The target is a co-chaperone DjlA N-terminal domain-containing protein from Oceanospirillaceae.

Target sequence: MIKALFSKLLAPTEPVQEVDVQLASAVLLVEIMSADHSIDAAEQTALIMVLSKLFAISKSDAETLMAEASAKAKDSVDLFRFTEAVHKRFSEAQKFQLIVGLWAVAYASNGLDKYEEHMIRRISDLLYIPHGEFIRAKLIAREQA

Starting minibinder sequence: DAASLLSFLNPRDLNNFNFSIFRFLKRAKKSGDAKYAKYEAAFDEYDAYEYEEDLDADIEFLASFLALLEQ

Co-folded model of the target and the binder:
């Protein structure tokens, strides 16, 4: 059992495998918000708002992206390829807006969960976001909650 | 020896492993599974650290989690 976990988690991600950045961002957002894949109306609204802002897409397209992202997250053992897609495709400003979005959806889920805080920190570290910017994004999202 | 193996992880892989553990713990907590309690104690010990970017704490947490999985 532990060997299978290590083999899966330690297996190298194929370096040329491309992942759509819109889908990657949506997967990360859905995962922070959804604990049991049941999303209430307030959480859905927050997610759609973040996706629409990040990608300038319609509410309808954001809903479609959210559904696809939920399915992809469910099928994924780890999310490293999605953080890598974001890291490779996003500017520093886009990364910051994603971190603000991650905090925003975390706050929408009826209070901030300590696991969610640590998950957002790990995403920020994988994107090479300085700690001060990680905190600034949290404060921005909290002000808008 | 899980701790020995974990010491060879680069920081990026360690971050990914710990993210995956927090993801698991979040889902396990929501399910209400009674076996979750042992993992929560390990997490509470890790979360009590006040150091930012404490590599040794991250390694010790991952090792503790994997040892509990073997139970």
């Amino acid at each position: 059992m532990i060997k299978a976990l290590f083999s899966k988690l330690l297996a190298p991600t194929e370096p040329v495998q491309e992942v759509d950045v819109q889908l990657a961002s949506a997967v990360l957002l859905v995962e922070i918000m959804s604990a049991d894949h049941s999303i209430d109306a307030a959480e859905q609204t927050a997610l759609i708002m973040v996706l629409s802002k990040l990608f300038a897409i319609s509410k309808s397209d954001a809903e479609t992206l959210m559904a696809e992202a939920s399915a992809k997250a469910k099928d994924s053992v780890d999310l490293f390829r999605f953080t890598e897609a974001v890291h490779k495709r996003f500017s520093e400003a886009q990364k910051f807006q994603l971190i603000v979005g991650l905090w925003a959806v975390a706050y929408a889920s009826n209070g901030l969960d300590k696991y969610e805080e640590h998950m957002i920190r790990r995403i920020s570290d994988l994107l090479y976001i300085p700690h001060g910017e990680f905190i600034r994004a949290k404060l921005i999202a909290r002000e808008q909650a | 020896d899980a701790a020995s193996l974990l010491s060879f992880l680069n920081p990026r892989d360690l971050n990914n492993f710990n993210f995956s553990i927090f993801r698991f713990l979040k889902r396990a907590k929501k399910s209400g599974d009674a076996k979750y309690a042992k993992y929560e104690a390990a997490f509470d010990e890790y979360d009590a650290y006040e150091y930012e970017e404490d590599l040794d704490a991250d390694i010790e947490f991952l090792a503790s989690f994997l040892a509990l999985l073997e139970q």

Every structure and binding outcome here is a computational prediction, not a measurement.

We begin with glycine in place of Asn16 and glutamine in place of Arg27, both in the binder's second helix, and isoleucine in place of Leu6 in its first. After these mutations, the binder is predicted to bind more loosely. Asn16 rests on target Phe80, a contact glycine gives up. Arg27 forms a salt bridge with target Glu31, while neutral glutamine just leans on target Asp36. The pose shifts, and binder Arg23 loses its hydrogen bonds to the target backbone. The starting design remains our template, the best design so far.

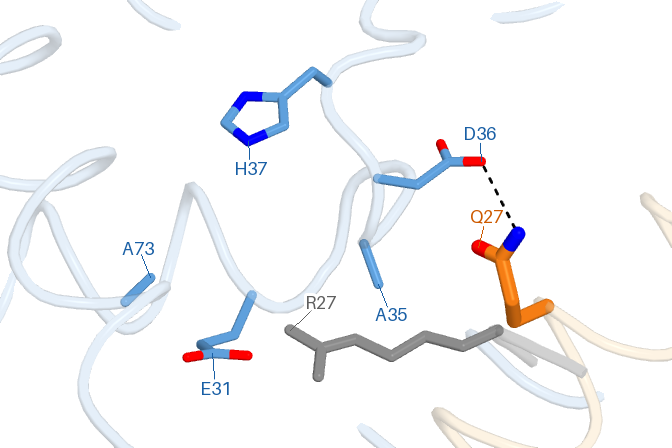
Glutamine in place of Arg27 near target Glu31 and Asp36, with the old side chain gray, the new one orange and target residues blue. The close-ups each come from a single predicted structure, whose polar contacts are dashed; the text counts only contacts that most of the models share.

Next, along the second helix, come serine in place of Phe19, alanine in place of Leu25 and glutamate in place of Lys26. Applied to the template, they are predicted to disfavor binding strongly, and the model cannot place the binder reliably. Phe19 normally sits among target Leu79, Met119, Arg122 and Ile123, and Leu25 against target Tyr115. Small side chains presumably leave those surfaces uncovered, while glutamate reverses the charge that pairs with target Glu116.

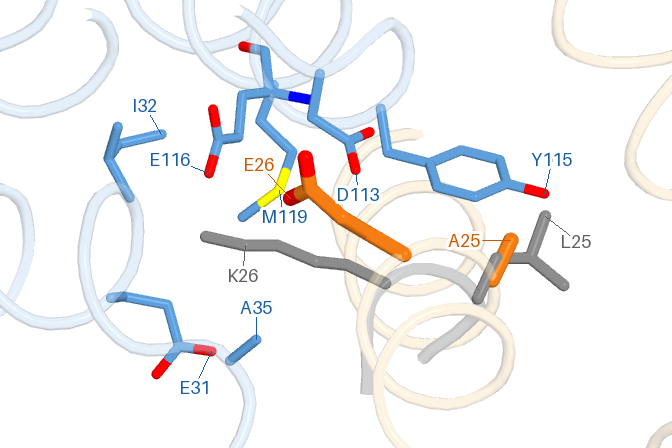
Glutamate in place of Lys26 and alanine in place of Leu25, laid onto the earlier pose near target Tyr115 and Glu116.

Now take lysine in place of Arg12 and aspartate in place of Phe22 in the second helix, with lysine in place of Glu40 in the third. The predicted verdict is a badly impaired binder, with no dependable pose. Arg12 pairs with target Glu84, and Glu40 only grazes the target. Phe22 lies against target His118 and Arg122, and swapping its greasy ring for a short, water-loving acid is a plausible cause.

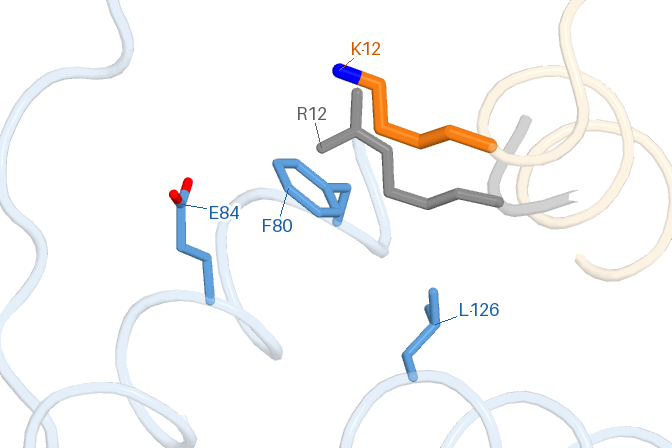
Lysine in place of Arg12, with target Phe80, Glu84 and Leu126.

After we put lysine in place of Asn15, leucine in place of Phe22 and, in the third helix, isoleucine in place of Tyr36, the binder is expected to hold less tightly. Leucine still finds partners in target His118 and Met119. But Asn15's hydrogen bond to target Arg122 disappears, perhaps because lysine avoids another positive charge, and so does Tyr36's to target Tyr115. We cannot pin the loss on leucine.

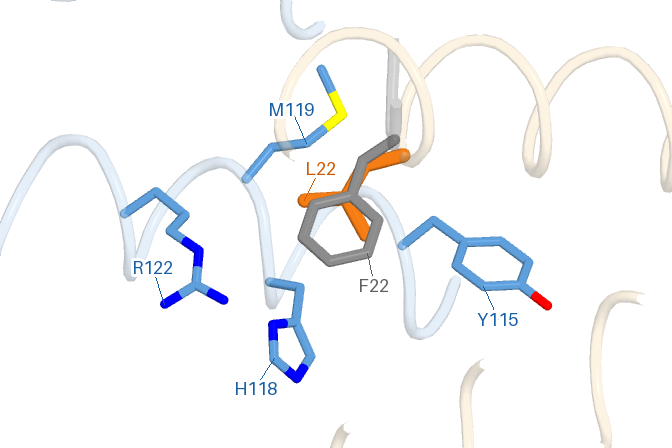
Leucine in place of Phe22, with target His118, Met119 and Arg122.

Consider leucine in place of Phe17 and methionine in place of Phe19 in the second helix, with glutamate in place of Leu66 in the fourth. On the template, these are expected to disfavor binding. Leucine keeps target Leu9, and methionine keeps all of Phe19's partners, though a flexible chain may fill that space less well. Glutamate leaves target Phe6 for Ile2, bringing a charge to an oily surface.

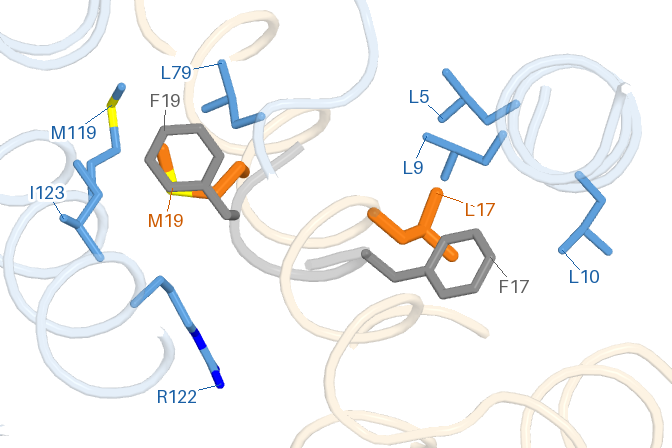
Methionine in place of Phe19 and leucine in place of Phe17, with target Leu9, Leu79, Met119 and Ile123.

Here is a variant with methionine in place of Lys26, leucine in place of second-helix Lys30 and valine in place of fourth-helix Glu70. The model predicts a much poorer binder and settles on no convincing arrangement. Lys30 touches target Ala35, and Glu70 has no regular partner. Lys26 both pairs with target Glu116 and donates hydrogen bonds to the backbone of target Glu31 and Ile32. Methionine can do neither, which suggests this site needs a positive tip.

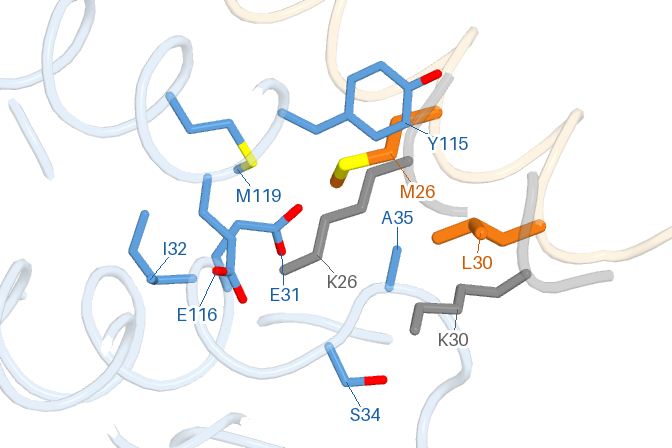
Methionine in place of Lys26 and leucine in place of Lys30, with target Glu31, Ile32, Ala35 and Glu116.

With arginine in place of Lys26, tyrosine in place of Glu50 in the loop after the third helix, and isoleucine in place of Leu66, the binder is predicted to bind tighter. Arginine keeps lysine's contacts, and its broader charged group also reaches target Asp113. Where Glu50 had no steady partner, tyrosine lies on target His118 and hydrogen-bonds to target Arg122. Isoleucine stays on target Phe6. The credit is shared, and all three mutations enter the template.

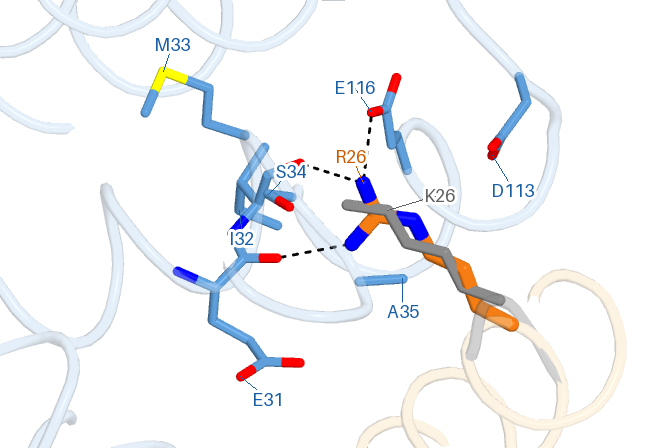
Arginine in place of Lys26, with target Glu31, Ile32, Asp113 and Glu116.

We turn to tyrosine in place of Phe22, serine in place of Phe24 on the same helix, and leucine in place of Ile66. Applied to the new template, they weigh heavily against predicted binding, and the pose becomes uncertain. Position 66 merely reverts. Serine probably cannot replace Phe24's packing on target Met1, Ile2 and Leu5, and tyrosine adds a hydroxyl that may sit poorly near target Met119.

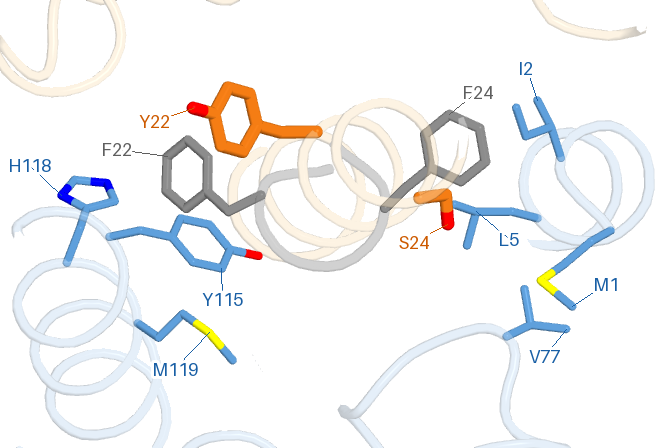
Tyrosine in place of Phe22 and serine in place of Phe24, with target Ile2, Leu5, His118 and Met119.

The next variant carries isoleucine in place of first-helix Leu5, glutamate in place of Asn15 and arginine in place of third-helix Tyr46. Our computed verdict is an impaired binder. Isoleucine newly touches target Phe6, and glutamate turns the hydrogen bond with target Arg122 into a salt bridge. But arginine abandons Tyr46's packing on target His118, and the pose shifts. A new salt bridge evidently guarantees nothing.

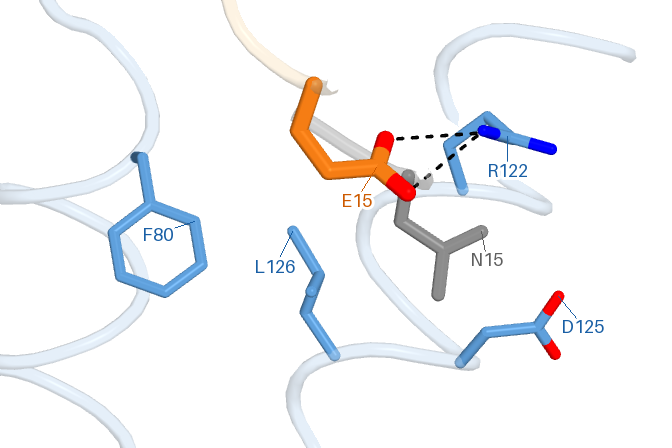
Glutamate in place of Asn15, with target Phe80, Arg122 and Leu126.

After tyrosine goes in place of Asn15, with phenylalanine in place of Tyr36 and arginine in place of Tyr39 in the third helix, the binder is expected to bind far more loosely. The new tyrosine spreads across target Leu79, Phe80 and Leu126, but hydrogen-bonds to target Thr83 instead of Arg122. Both old tyrosines rest on target Ile2, and neither replacement finds a partner. The binder moves, perhaps to accommodate the bulk at 15.

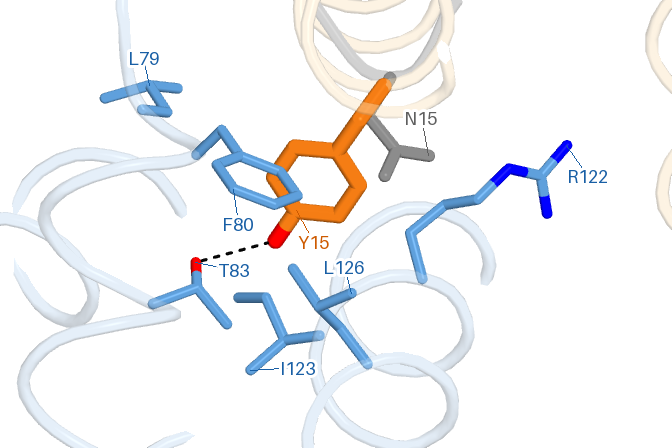
Tyrosine in place of Asn15 near target Phe80, Thr83 and Arg122, with the old binder laid onto the new pose.

Now we have lysine in place of Asn16, leucine in place of third-helix Phe43 and asparagine in place of loop residue Glu52. In the template, these are predicted to disfavor binding sharply. Lysine still meets target Phe80, and leucine retains target Lys114, Tyr115 and His118, though it may cover them less well than a flat ring. Asparagine drops Glu52's hydrogen bond to target His131, and binder Arg26 loses target Asp113. These changes only partly explain so large a drop.

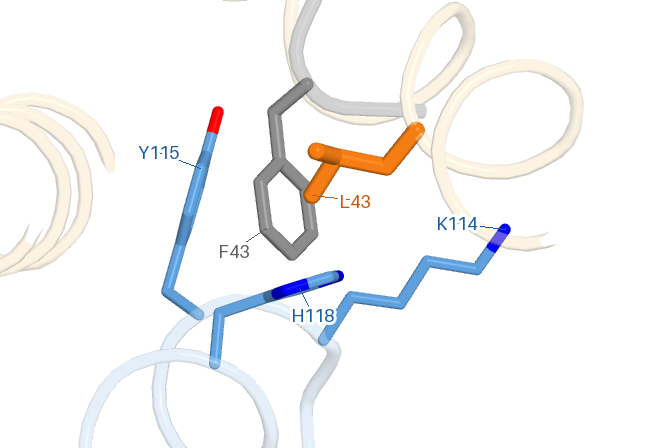
Leucine in place of Phe43 near target Lys114, Tyr115 and His118, with the old binder laid onto the new pose.

Take tyrosine in place of first-helix Ala2, methionine in place of second-helix Asn18 and leucine in place of Phe22. The modelled verdict is an improved binder. Tyrosine has no lasting target contact. Asn18 only brushes target Arg122, whereas methionine packs against it, just as leucine at 22 lets go of it and keeps target His118 and Met119. That division of labor may explain why leucine fares better in this company than before. All three mutations carry forward.

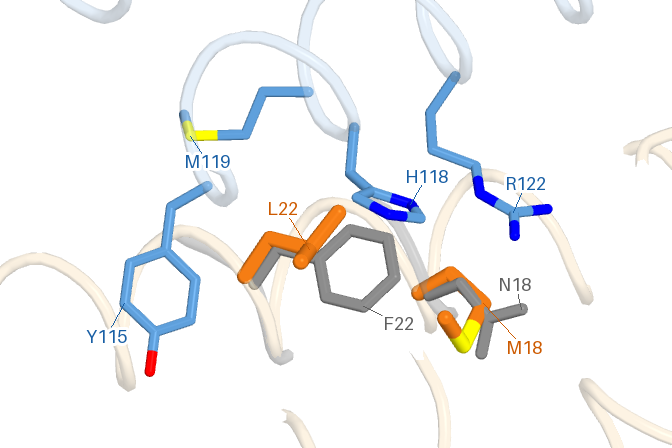
Leucine in place of Phe22 and methionine in place of Asn18, with target His118, Met119 and Arg122.

After we install methionine in place of Leu9, in the loop following the first helix, leucine in place of Phe17 and alanine in place of Glu70, the binder is predicted to hold tighter. The local contacts do not explain this. Methionine loses target Leu9, leucine keeps that residue but loses target Leu5 and Phe6, and position 70 stays out of contact. The gain may lie elsewhere, since binder Tyr36 regains its hydrogen bond to target Tyr115 and binder Glu40 pairs with target Lys114. This becomes the template.

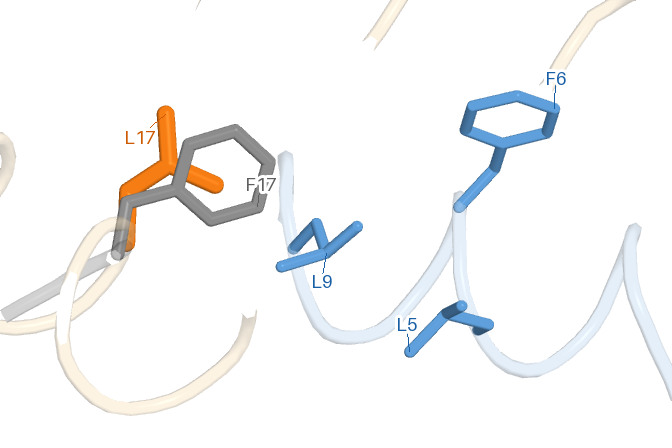
Leucine in place of Phe17, with target Leu5, Phe6 and Leu9.

Next come tyrosine in place of Leu22, aspartate in place of Glu52 and methionine in place of Ala70. Applied to this template, they are expected to disfavor binding. Tyrosine gains a hydrogen bond to target Arg122 but gives up leucine's contact with target Tyr115. Aspartate leaves the like-charged target Asp125 for His131, and methionine finds no partner. Binder Arg12 and Asn16 lose target Asp78, which may offset those seemingly helpful changes.

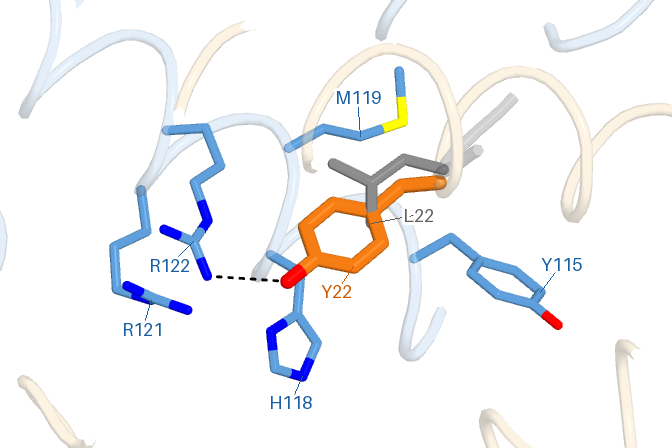
Tyrosine in place of Leu22, with target Tyr115, His118 and Arg122.

Consider histidine in place of second-helix Lys29, phenylalanine in place of Tyr36 and lysine in place of Phe43. The predicted verdict is a severely impaired binder. Histidine settles on target Tyr115, which Lys29 only skims, but phenylalanine lacks Tyr36's hydroxyl and loses that residue altogether. Lysine hydrogen-bonds to target His118 yet leaves target Lys114, possibly through charge repulsion, and binder Glu40's salt bridge there goes too.

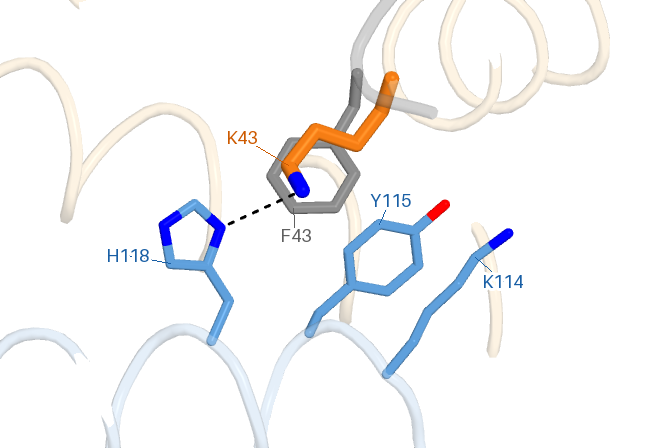
Lysine in place of Phe43, with target Lys114, Tyr115 and His118.

With threonine in place of Arg12, lysine in place of Phe43 and serine in place of third-helix Asp47, the binder is expected to bind much more weakly, and no trustworthy pose emerges. Threonine cannot reproduce Arg12's salt bridge, now with target Asp78. Serine may be too short for Asp47's hydrogen bond to target His118, and the ring at 43 is missing again.

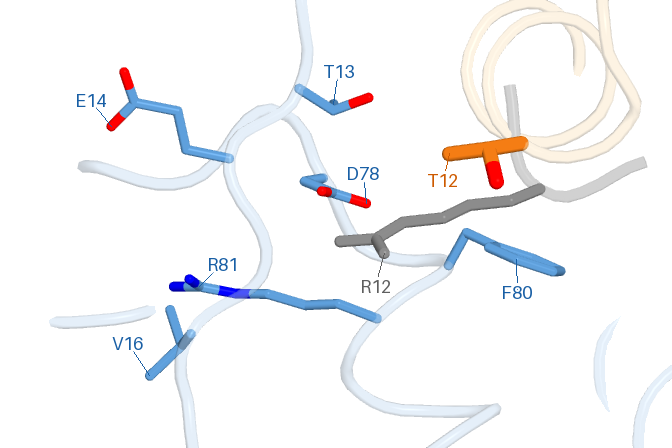
Threonine in place of Arg12, with target Asp78 and Phe80.

We pair lysine in place of Phe43 with asparagine in place of Asp47 and histidine in place of Glu52. Applied to the template, these are predicted to disfavor binding strongly. Lysine scarcely reaches target Tyr115, asparagine switches from target His118 to Lys114, and histidine loses touch with the target. Every variant lacking Phe43 fares badly, which points to its ring, though it never changes alone.

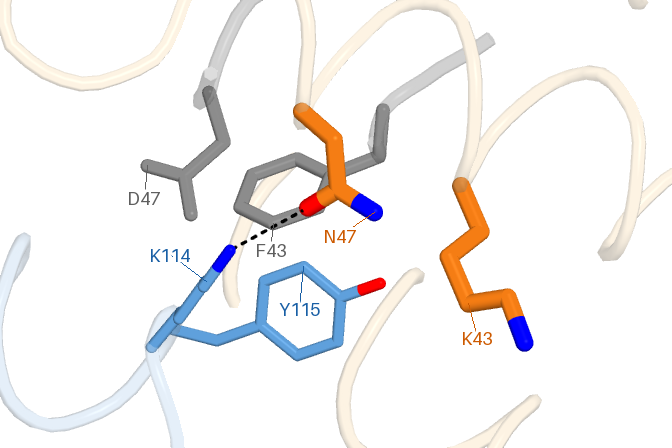
Lysine in place of Phe43 and asparagine in place of Asp47 near target Lys114 and Tyr115, with the old binder laid onto the new pose.

Here we have glutamine in place of Leu22, asparagine in place of second-helix Arg23 and methionine in place of Tyr50. The computed verdict is a far weaker binder. Glutamine trades leucine's nonpolar packing for hydrogen bonds to target His118 and Arg122. Asparagine reduces the salt bridge with target Glu31 to a hydrogen bond. Methionine loses Tyr50's hydrogen bond to target Asp125 and moves toward target Lys114 and Tyr115 as the pose shifts.

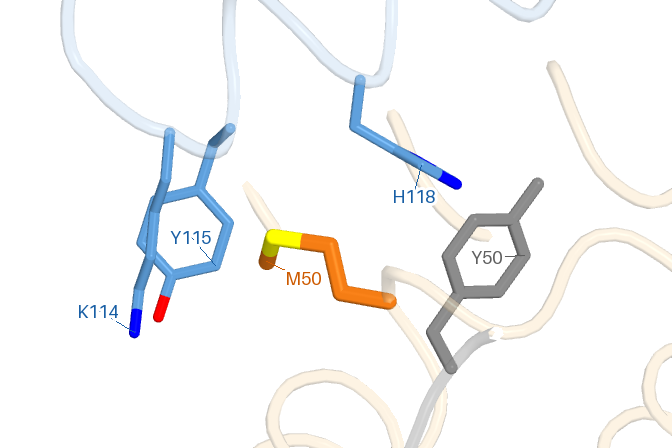
Methionine in place of Tyr50 near target Lys114, Tyr115 and His118, with the old binder laid onto the new pose.

After tryptophan goes in place of Tyr50, proline in place of Glu52 and phenylalanine in place of fourth-helix Leu69, the binder is predicted to bind more loosely. Tryptophan covers target His118, Arg121 and Arg122 but makes no hydrogen bond to target Asp125. Proline removes the like charge beside that aspartate, and phenylalanine stays on target Ile2. Binder Tyr36 and Glu40 lose target Tyr115 and Lys114, which may outweigh the added packing.

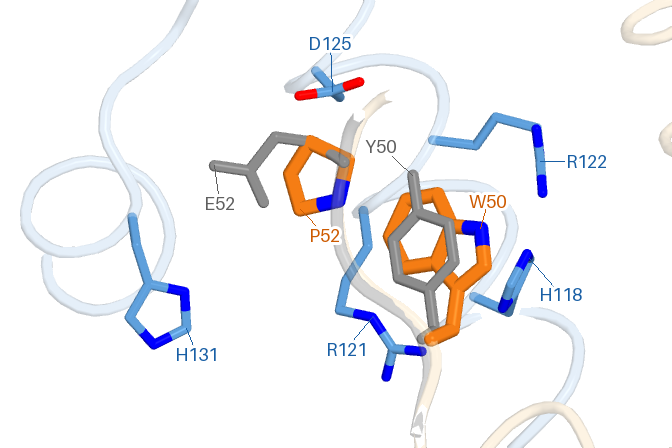
Tryptophan in place of Tyr50 and proline in place of Glu52, with target His118, Arg121, Arg122 and Asp125.

The best design is therefore our standing template, carrying Tyr2, Met9, Leu17, Met18, Leu22, Arg26, Tyr50, Ile66 and Ala70. It is predicted to bind far better than the start, with a confidently modelled interface.

Its sequence is: DYASLLSFMNPRDLNNLMFSILRFLRRAKKSGDAKYAKYEAAFDEYDAYYYEEDLDADIEFLASFIALLAQ

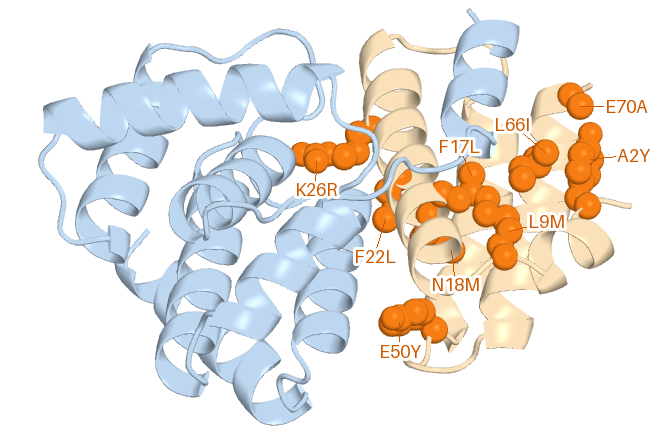
The whole final complex, with the target pale blue, the binder pale orange and side chains that differ from the start as orange spheres.

So what does this target want? Remembering that no mutation is tested alone, the predictions favor a nonpolar core on the binder's second helix: Phe19 against target Leu79 and Ile123, Leu22 against target His118 and Met119, and Met18 along target Arg122. Around it they favor positive side chains facing acids, with binder Arg12, Arg23 and Arg26 meeting target Asp78, Glu31 and Glu116 respectively, and a small, neutral Asn15 bonding to target Arg122.

From the third helix and its loop they favor aromatic rings: Phe43 across target Lys114, Tyr115 and His118, Tyr46 on target His118, and Tyr36 and Tyr50 hydrogen-bonding to target Tyr115 and Asp125. Binder Glu40 and Asp47 add acidic partners for target Lys114 and His118. The predictions argue against polar groups at binder positions 19 and 22, losing the positive charge at 26, replacing the ring at 43, and assuming that an extra contact makes a better design.